The starting design is an 83-residue minibinder that lays two helices against a bacterial desulfoferrodoxin ferrous iron-binding domain-containing protein. All structures and binding outcomes here are computed predictions, and none comes from an experiment.

Target sequence: MPDRRTFLKSSLAAAAAALMGTGSAEAADSSLMGSVIYTAEHPGKWTQKEGSHAPVITVEGGKVKVQTNHPMTEKHFIVRHTLVLADGVVLGSRTFTAKDPEAVSTYELPKGYSGVLLATSFCNLHDFWLTETKI

Starting design: GEERRRLHELDARKMNERFERFRRVRPDATPRDAEAFARMLMSAVLGLPEEDIEVRAVRRGGAIYVRIRYRRDGVEYEILLEQ

Computed backbone of the complex, before any changes:
Amino acid sequence: MPDRRTFLKSSLAAAAAALMGTGSAEAADSSLMGSVIYTAEHPGKWTQKEGSHAPVITVEGGKVKVQTNHPMTEKHFIVRHTLVLADGVVLGSRTFTAKDPEAVSTYELPKGYSGVLLATSFCNLHDFWLTETKI
Amino acid sequence: GEERRRLHELDARKMNERFERFRRVRPDATPRDAEAFARMLMSAVLGLPEEDIEVRAVRRGGAIYVRIRYRRDGVEYEILLEQ
Repeated sequence: MPDRRTFLKSSLAAAAAALMGTGSAEAADSSLMGSVIYTAEHPGKWTQKEGSHAPVITVEGGKVKVQTNHPMTEKHFIVRHTLVLADGVVLGSRTFTAKDPEAVSTYELPKGYSGVLLATSFCNLHDFWLTETKI
Repeated sequence: GEERRRLHELDARKMNERFERFRRVRPDATPRDAEAFARMLMSAVLGLPEEDIEVRAVRRGGAIYVRIRYRRDGVEYEILLEQ
């Protein structure tokens, strides 16, 4: 029996999972990854920019740090991070300015959360990047 | 203010660029697929909860038109995604 999610949630994680097939990032690689949404594994036209654009997720205790190792200048900076949980729940986001010294954001996980974490990093010049991990 | 307007314009432009790429990758997409895609990107790009984002897509003359409305700090914005 399908659960409530079979009616397709409109959030990032649900849409990404639907677009990636049965929740596999590889299932989505041939249609969206590397052409619309970029990842370290599928940088598309942004080859060699993955180290500075794909967000890095660090999980310690109930806290998550999202970091994009990128300079922050008026013409070229990381505009926003978003952290998304399973089922498309946006846990939080951080909008940066070019004056922020680094693109780092932190989030508190719901108590006892386990499952998918999707971190996004939006660069004003080099598109929209996604990193997935499971905890 | 002025900075907020600039951010909206950047977000709108980037959404349009992504929709153009989506359309090329998914020429078979339905209005429902386009809505899911747009909602997904708006949530991630804007960092806003789903209740602050409204997305509607329709097929007309073989093309899909998408209208996005979102609220940020009490101000409502609109993005029209073009085919």

On the binder's first helix, D11 and R18 form salt bridges with target R80 and D127 respectively, while K14 lies against target F122. On the second helix, L41, A44 and V45 gather around target F128, and the backbone hydrogen-bonds to target R80 and T82, both in a strand.

Trial 1 combines R18K and L41V. Besides its salt bridge, R18 touches target V36, while L41 rests on target F128. Our calculations indicate that the pair disfavors complex formation, so the starting sequence remains the working design, on which the next trial builds. No reliable pose emerges. The shorter side chains may fail to reach their partners, but their effects cannot be separated.

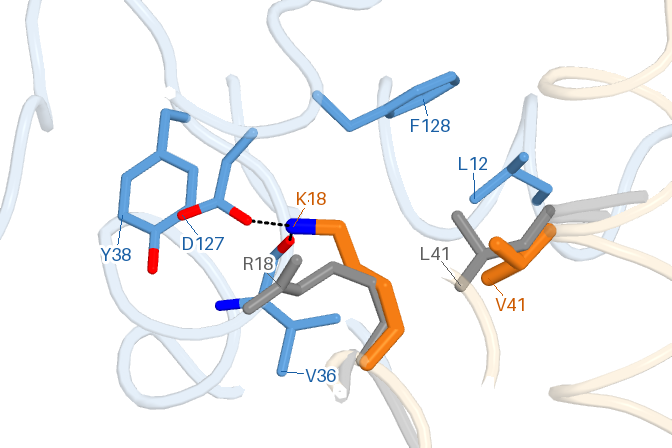
R18K and L41V near target V36, D127 and F128, with old side chains in gray, new ones in orange and target residues in blue. Dashes in these pictures mark polar contacts in a single prediction; some don't hold up in repeat predictions, and the text doesn't count them.

Trial 2 makes V25F and L48F. V25, on the first helix, contacts target S31, and loop residue L48 grazes target V90. For this variant, predicted binding deteriorates sharply, and the working design stays. The binder's placement is too uncertain to read contacts from, so crowding by either ring is only a guess.

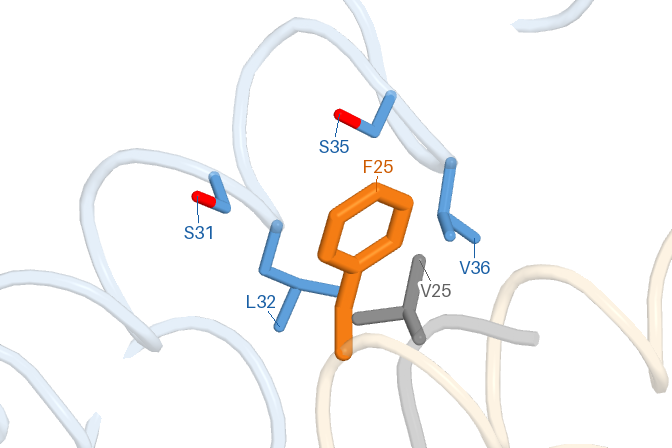
V25F beside target S31, L32, S35 and V36.

Trial 3 makes R18Y alone, replacing the arginine that meets target V36 and D127. The variant's affinity is estimated to be far higher than that of the working design, and it takes over that role. Y18 lies against target D127 and F128, while binder M40, A44 and E50 lose contacts with target A15, L12 and S10 respectively. An aromatic ring beside target F128 seems to be worth more than the old salt bridge, perhaps because it buries more nonpolar surface.

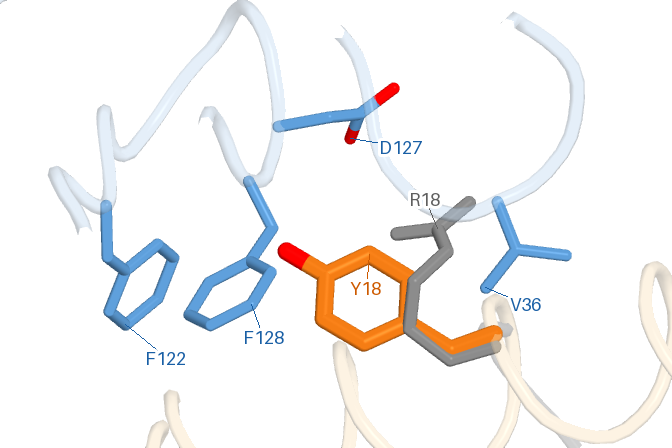
R18Y with target V36, F122, D127 and F128.

Trial 4, D11A, removes the carboxylate that pairs with target R80. After this substitution, the binder is expected to show a large loss in affinity, so D11 stays. Alanine makes no lasting contact with the target. Binder R21 gains a hydrogen bond to target Y38, and binder G47 loses one to target S93. The missing salt bridge is the likeliest cause of the decline.

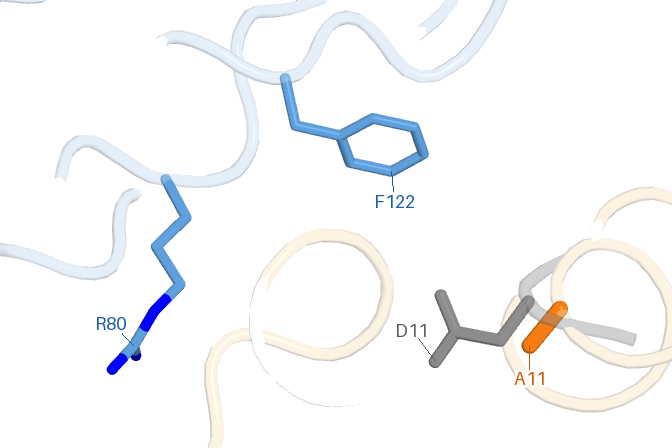
D11A with target R80 and F122.

Trial 5 pairs A44L with L48V. A44 touches target F128 and hydrogen-bonds through its backbone to target T82, while L48 only brushes target V90. Checked in silico, the pair looks like an upgrade, and both substitutions enter the working design. L44 keeps the backbone bond, adds another to target T120, and nestles against target V84, T120 and L130. V48 remains marginal. Elsewhere, binder R21 reaches target Y38 and binder M40 regains target A15. Leucine plausibly fills nonpolar space that alanine leaves empty, although neither substitution is tested alone.

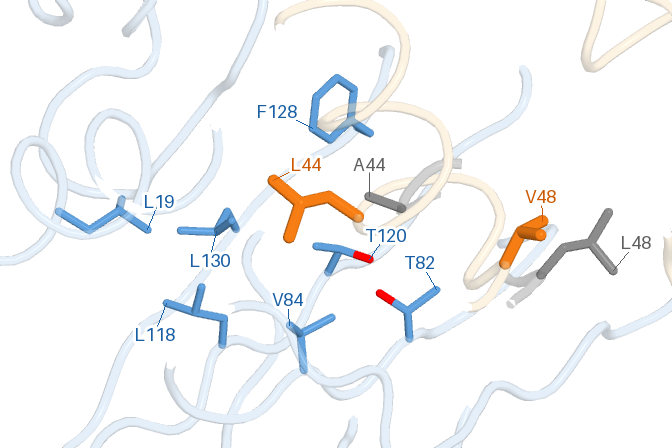
A44L and L48V with target T82, V84, T120, F128 and L130.

Trial 6 combines D11Y, at the salt bridge to target R80, with G47N, in a loop that skims target T82, V90 and S93. The predicted effect on binding is strongly negative, and neither is kept. Y11 lies on target F122, while N47 contacts target R80 and hydrogen-bonds to target S93. The salt bridge disappears, as does the bond from binder L44 to target T120. The added contacts apparently fail to cover these losses.

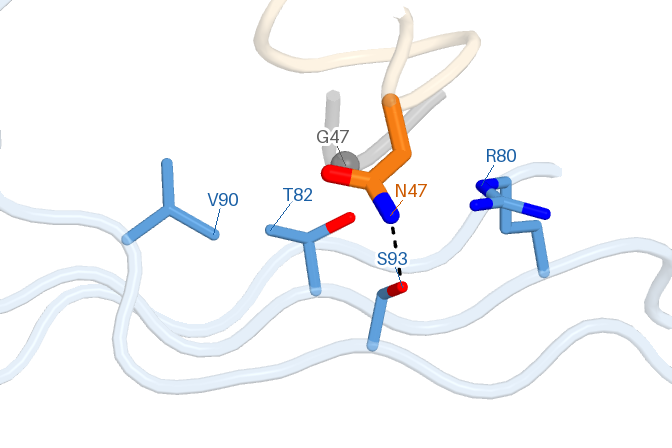
G47N near target R80, T82, V90 and S93.

Trial 7 introduces L46W and G47W where the second helix turns into a loop. Between them, the old residues lightly touch target R80, T82, V90 and S93. Our calculations indicate that the pair strongly disfavors complex formation, so the working design is unchanged. There is no dependable pose to inspect. Adjacent tryptophans may be too bulky here, or the turn may need glycine's flexibility.

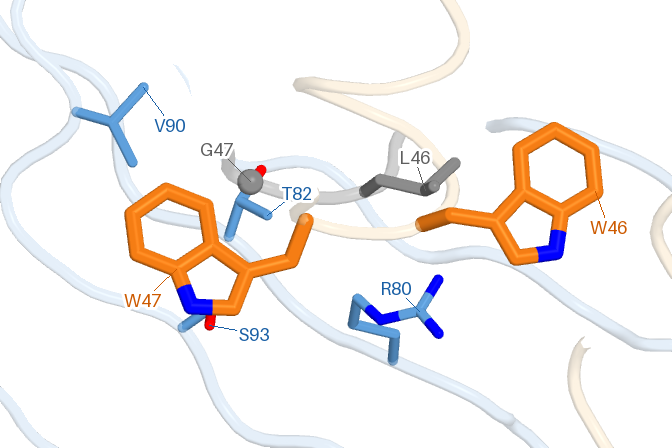
L46W and G47W with target R80, T82, V90 and S93.

Trial 8 makes K14Y and L46A. In the working design, K14 rests on target F122 and forms a salt bridge with target D127, while L46 grazes target R80, T82 and S93. For this variant, modelled binding deteriorates greatly, and it is set aside. Y14 still meets target F122 and hydrogen-bonds to the backbone of target N124, but it cannot supply a positive charge. A46 only skims target R80, and hydrogen bonds to target Y38 and T120 vanish elsewhere. The lost charge pair may matter, as may the lost bulk of leucine.

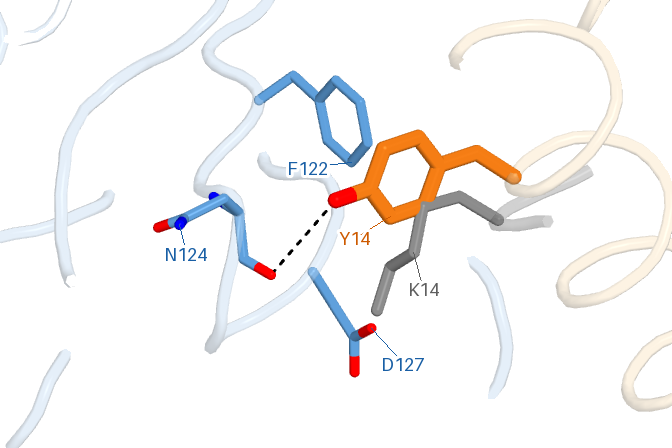
K14Y with target F122, N124 and D127.

Trial 9, I53W, changes a residue in the binder's first strand that has no persistent contact with the target. The variant's affinity is estimated to be far lower than that of the working design, so I53 stays. W53 does not engage the target either. Binder Y18 loses its packing against target D127, while binder F37 gains target L32. These shifts do not readily explain so large a drop, and the tryptophan may disturb the binder's own fold.

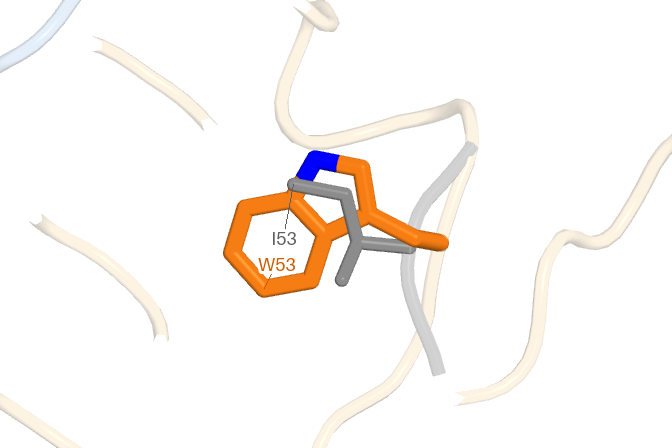
I53W, with no target residue near enough to be drawn.

Trial 10 combines F22W on the first helix with R26Q in the following loop. F22 brushes target L32 and V36, and R26 has no steady partner on the target. After these substitutions, the binder is predicted to show a gain in affinity, and both are carried forward. W22 adds a light touch on target L19, Q26 just reaches target A18, and binder V25 leaves target S31. The pair may fit this edge of the site better, but such faint contacts offer no firm explanation.

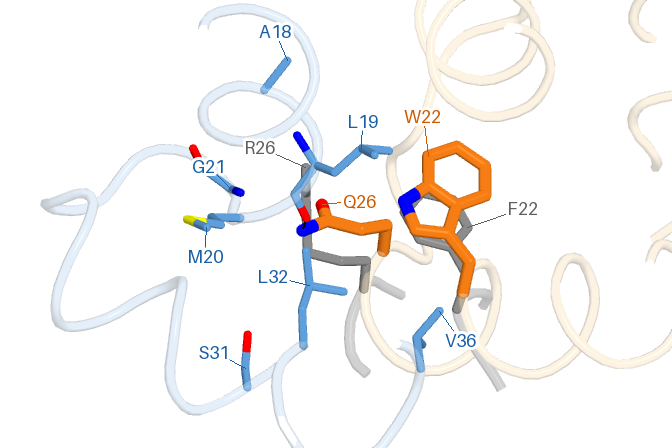
F22W and R26Q with target A18, L19, S31, L32 and V36.

Trial 11 makes D11N and S43R. D11 pairs with target R80, and S43, on the second helix, grazes target T82, V84, G88 and V90. Checked in silico, this looks like a wash, and the working design stays. N11 has only glancing contact with target R80 and F122. R43 hydrogen-bonds to the backbone of target L19 and G88 and lies along target L19 and V90. Its contacts may offset the lost salt bridge, or asparagine may be a milder replacement than alanine.

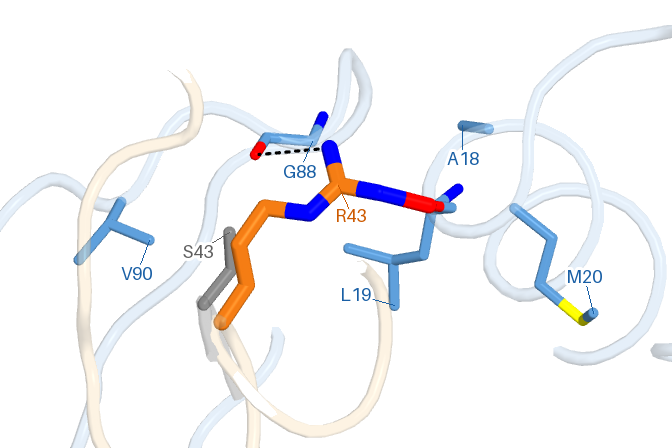
S43R near target L19, M20, G88 and V90.

Trial 12 combines D11T and K14R, changing the first-helix residues that form salt bridges with target R80 and D127. The computed effect on binding is strongly negative, and both are dropped. The complex cannot be modelled with confidence. Arginine preserves a charge and threonine removes one, so the result is consistent with D11A, though K14R may also contribute.

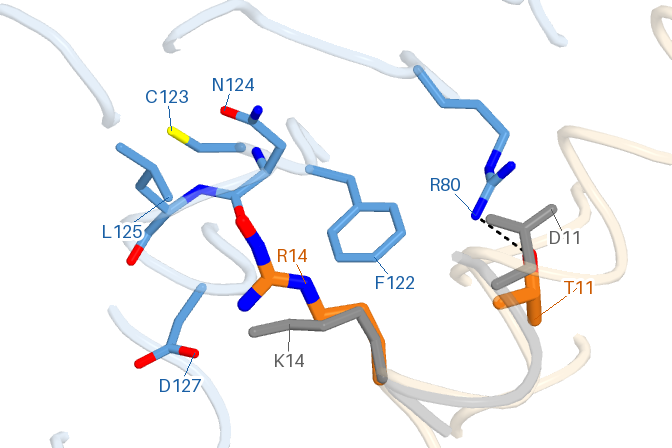
D11T and K14R with target R80, F122, N124 and D127.

Trial 13 makes two loop substitutions, Q26I and P49M. Q26 lightly touches target A18, as P49 does target V90. Our calculations indicate that the pair strongly disfavors complex formation, so neither is retained. I26 has no stable target contact, M49 remains peripheral, and binder L41 comes away from target F128. Replacing a rigid proline or a polar glutamine may alter how the loops position the helices.

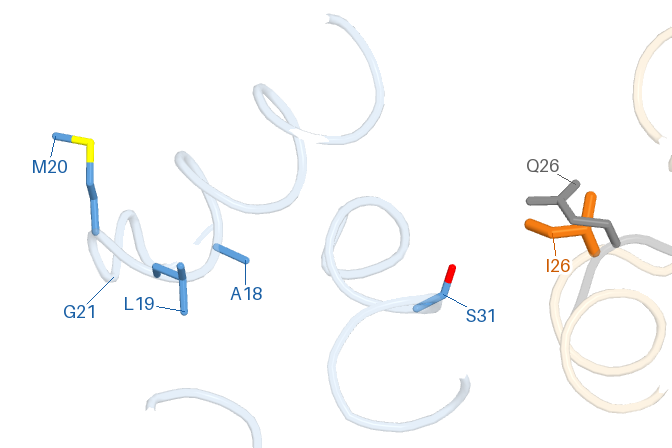
Q26I near target A18, L19, M20 and S31.

Trial 14 makes L44F and V45L on the second helix. L44 now sits among target L12, V84, T120 and F128, and V45 meets target F122 and F128. For this variant, predicted binding deteriorates, and the working design stands. The backbone hydrogen bonds survive, and L45 keeps valine's partners. The F44 ring, however, lies against target V84 and L118 and gives up leucine's other packing. It may suit this space less well, although V45L could share the cost.

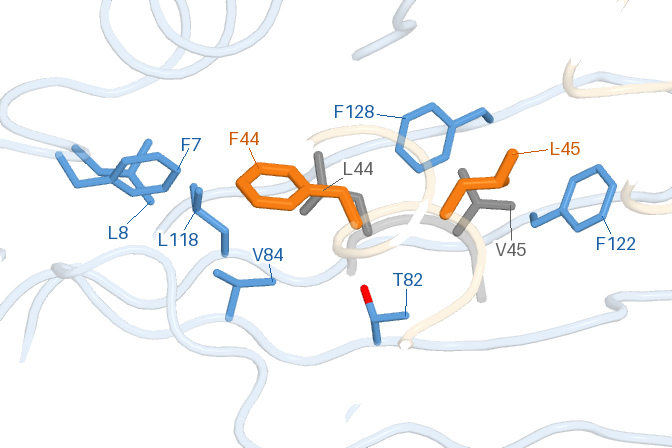
L44F and V45L with target T82, V84, L118, F122 and F128.

Trial 15 changes the same residues around target F128, this time with L44I and V45E. The variant's affinity is estimated to be far lower than that of the working design, and it is not kept. I44 retains packing against target V84 and F128 but loses it against target L12 and T120. E45 stays beside target F122 and F128 and loses the backbone bond to target R80. Placing a carboxylate against these nonpolar rings is probably costly, and isoleucine's different branching may add to the penalty.

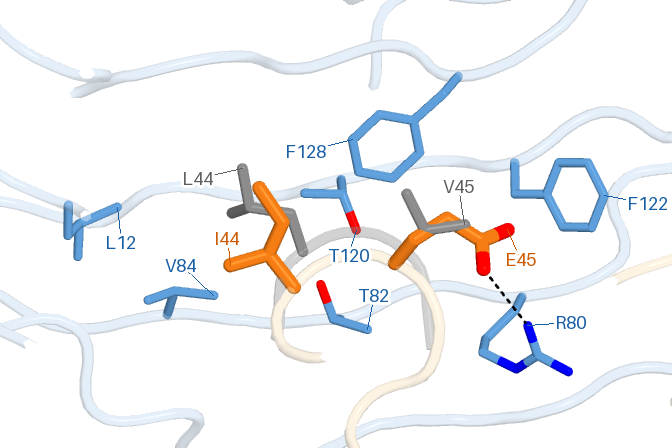
L44I and V45E with target L12, R80, V84, T120, F122 and F128.

Trial 16 pairs F37V with V45W, both on the second helix. F37 contacts target L19 and V36, and V45 lies on target F122 and F128. After these substitutions, the binder is expected to show about the same affinity as the working design, which is retained. V37 only grazes target M20, while W45 keeps both aromatic partners and the backbone bond to target R80. The pose shifts, bringing the binder's first helix against target S31, S35 and V36, so gains and losses may cancel.

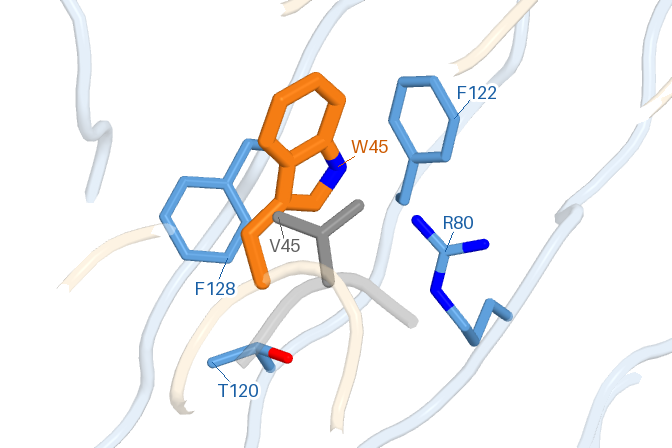
V45W with target R80, T120, F122 and F128.

The best design overall comes from trial 10. It carries R18Y, F22W, R26Q, A44L and L48V, has a confidently modelled interface, and is predicted to bind far better than the starting design.

Final design: GEERRRLHELDARKMNEYFERWRRVQPDATPRDAEAFARMLMSLVLGVPEEDIEVRAVRRGGAIYVRIRYRRDGVEYEILLEQ

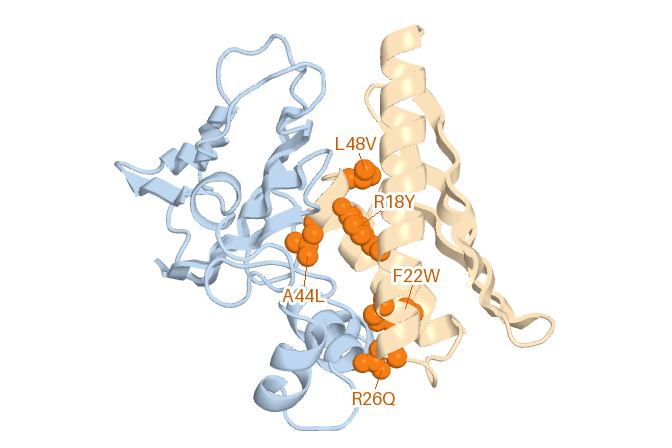
The whole final complex, with the target in pale blue, the binder in pale orange and the side chains that differ from the start as orange spheres.

Against this target, the predictions favor a binder that covers the nonpolar patch around target F122 and F128 and pairs with the charges at its rim. The clearest evidence supports tyrosine at binder position 18, which in the final model rests on target F128 and hydrogen-bonds to target D127, and aspartate at position 11, opposite target R80. Replacing that aspartate is tolerated only when D11N accompanies S43R. Lysine at binder position 14 appears to suit target F122 and D127.

On the binder's second helix, the favored residues are the nonpolar F37, M40, L41, L44 and V45, the last two also making backbone hydrogen bonds to the target's strands. Paired substitutions suggest that position 44 prefers leucine, and that position 45 can accept a large nonpolar side chain more readily than a negative charge. The predictions also favor keeping W22 and Q26 together. They argue against tryptophan at binder position 53, and against the variants that add aromatic bulk at positions 25 and 46 to 48 or replace Q26 and P49 together, even though these residues have little or no contact with the target.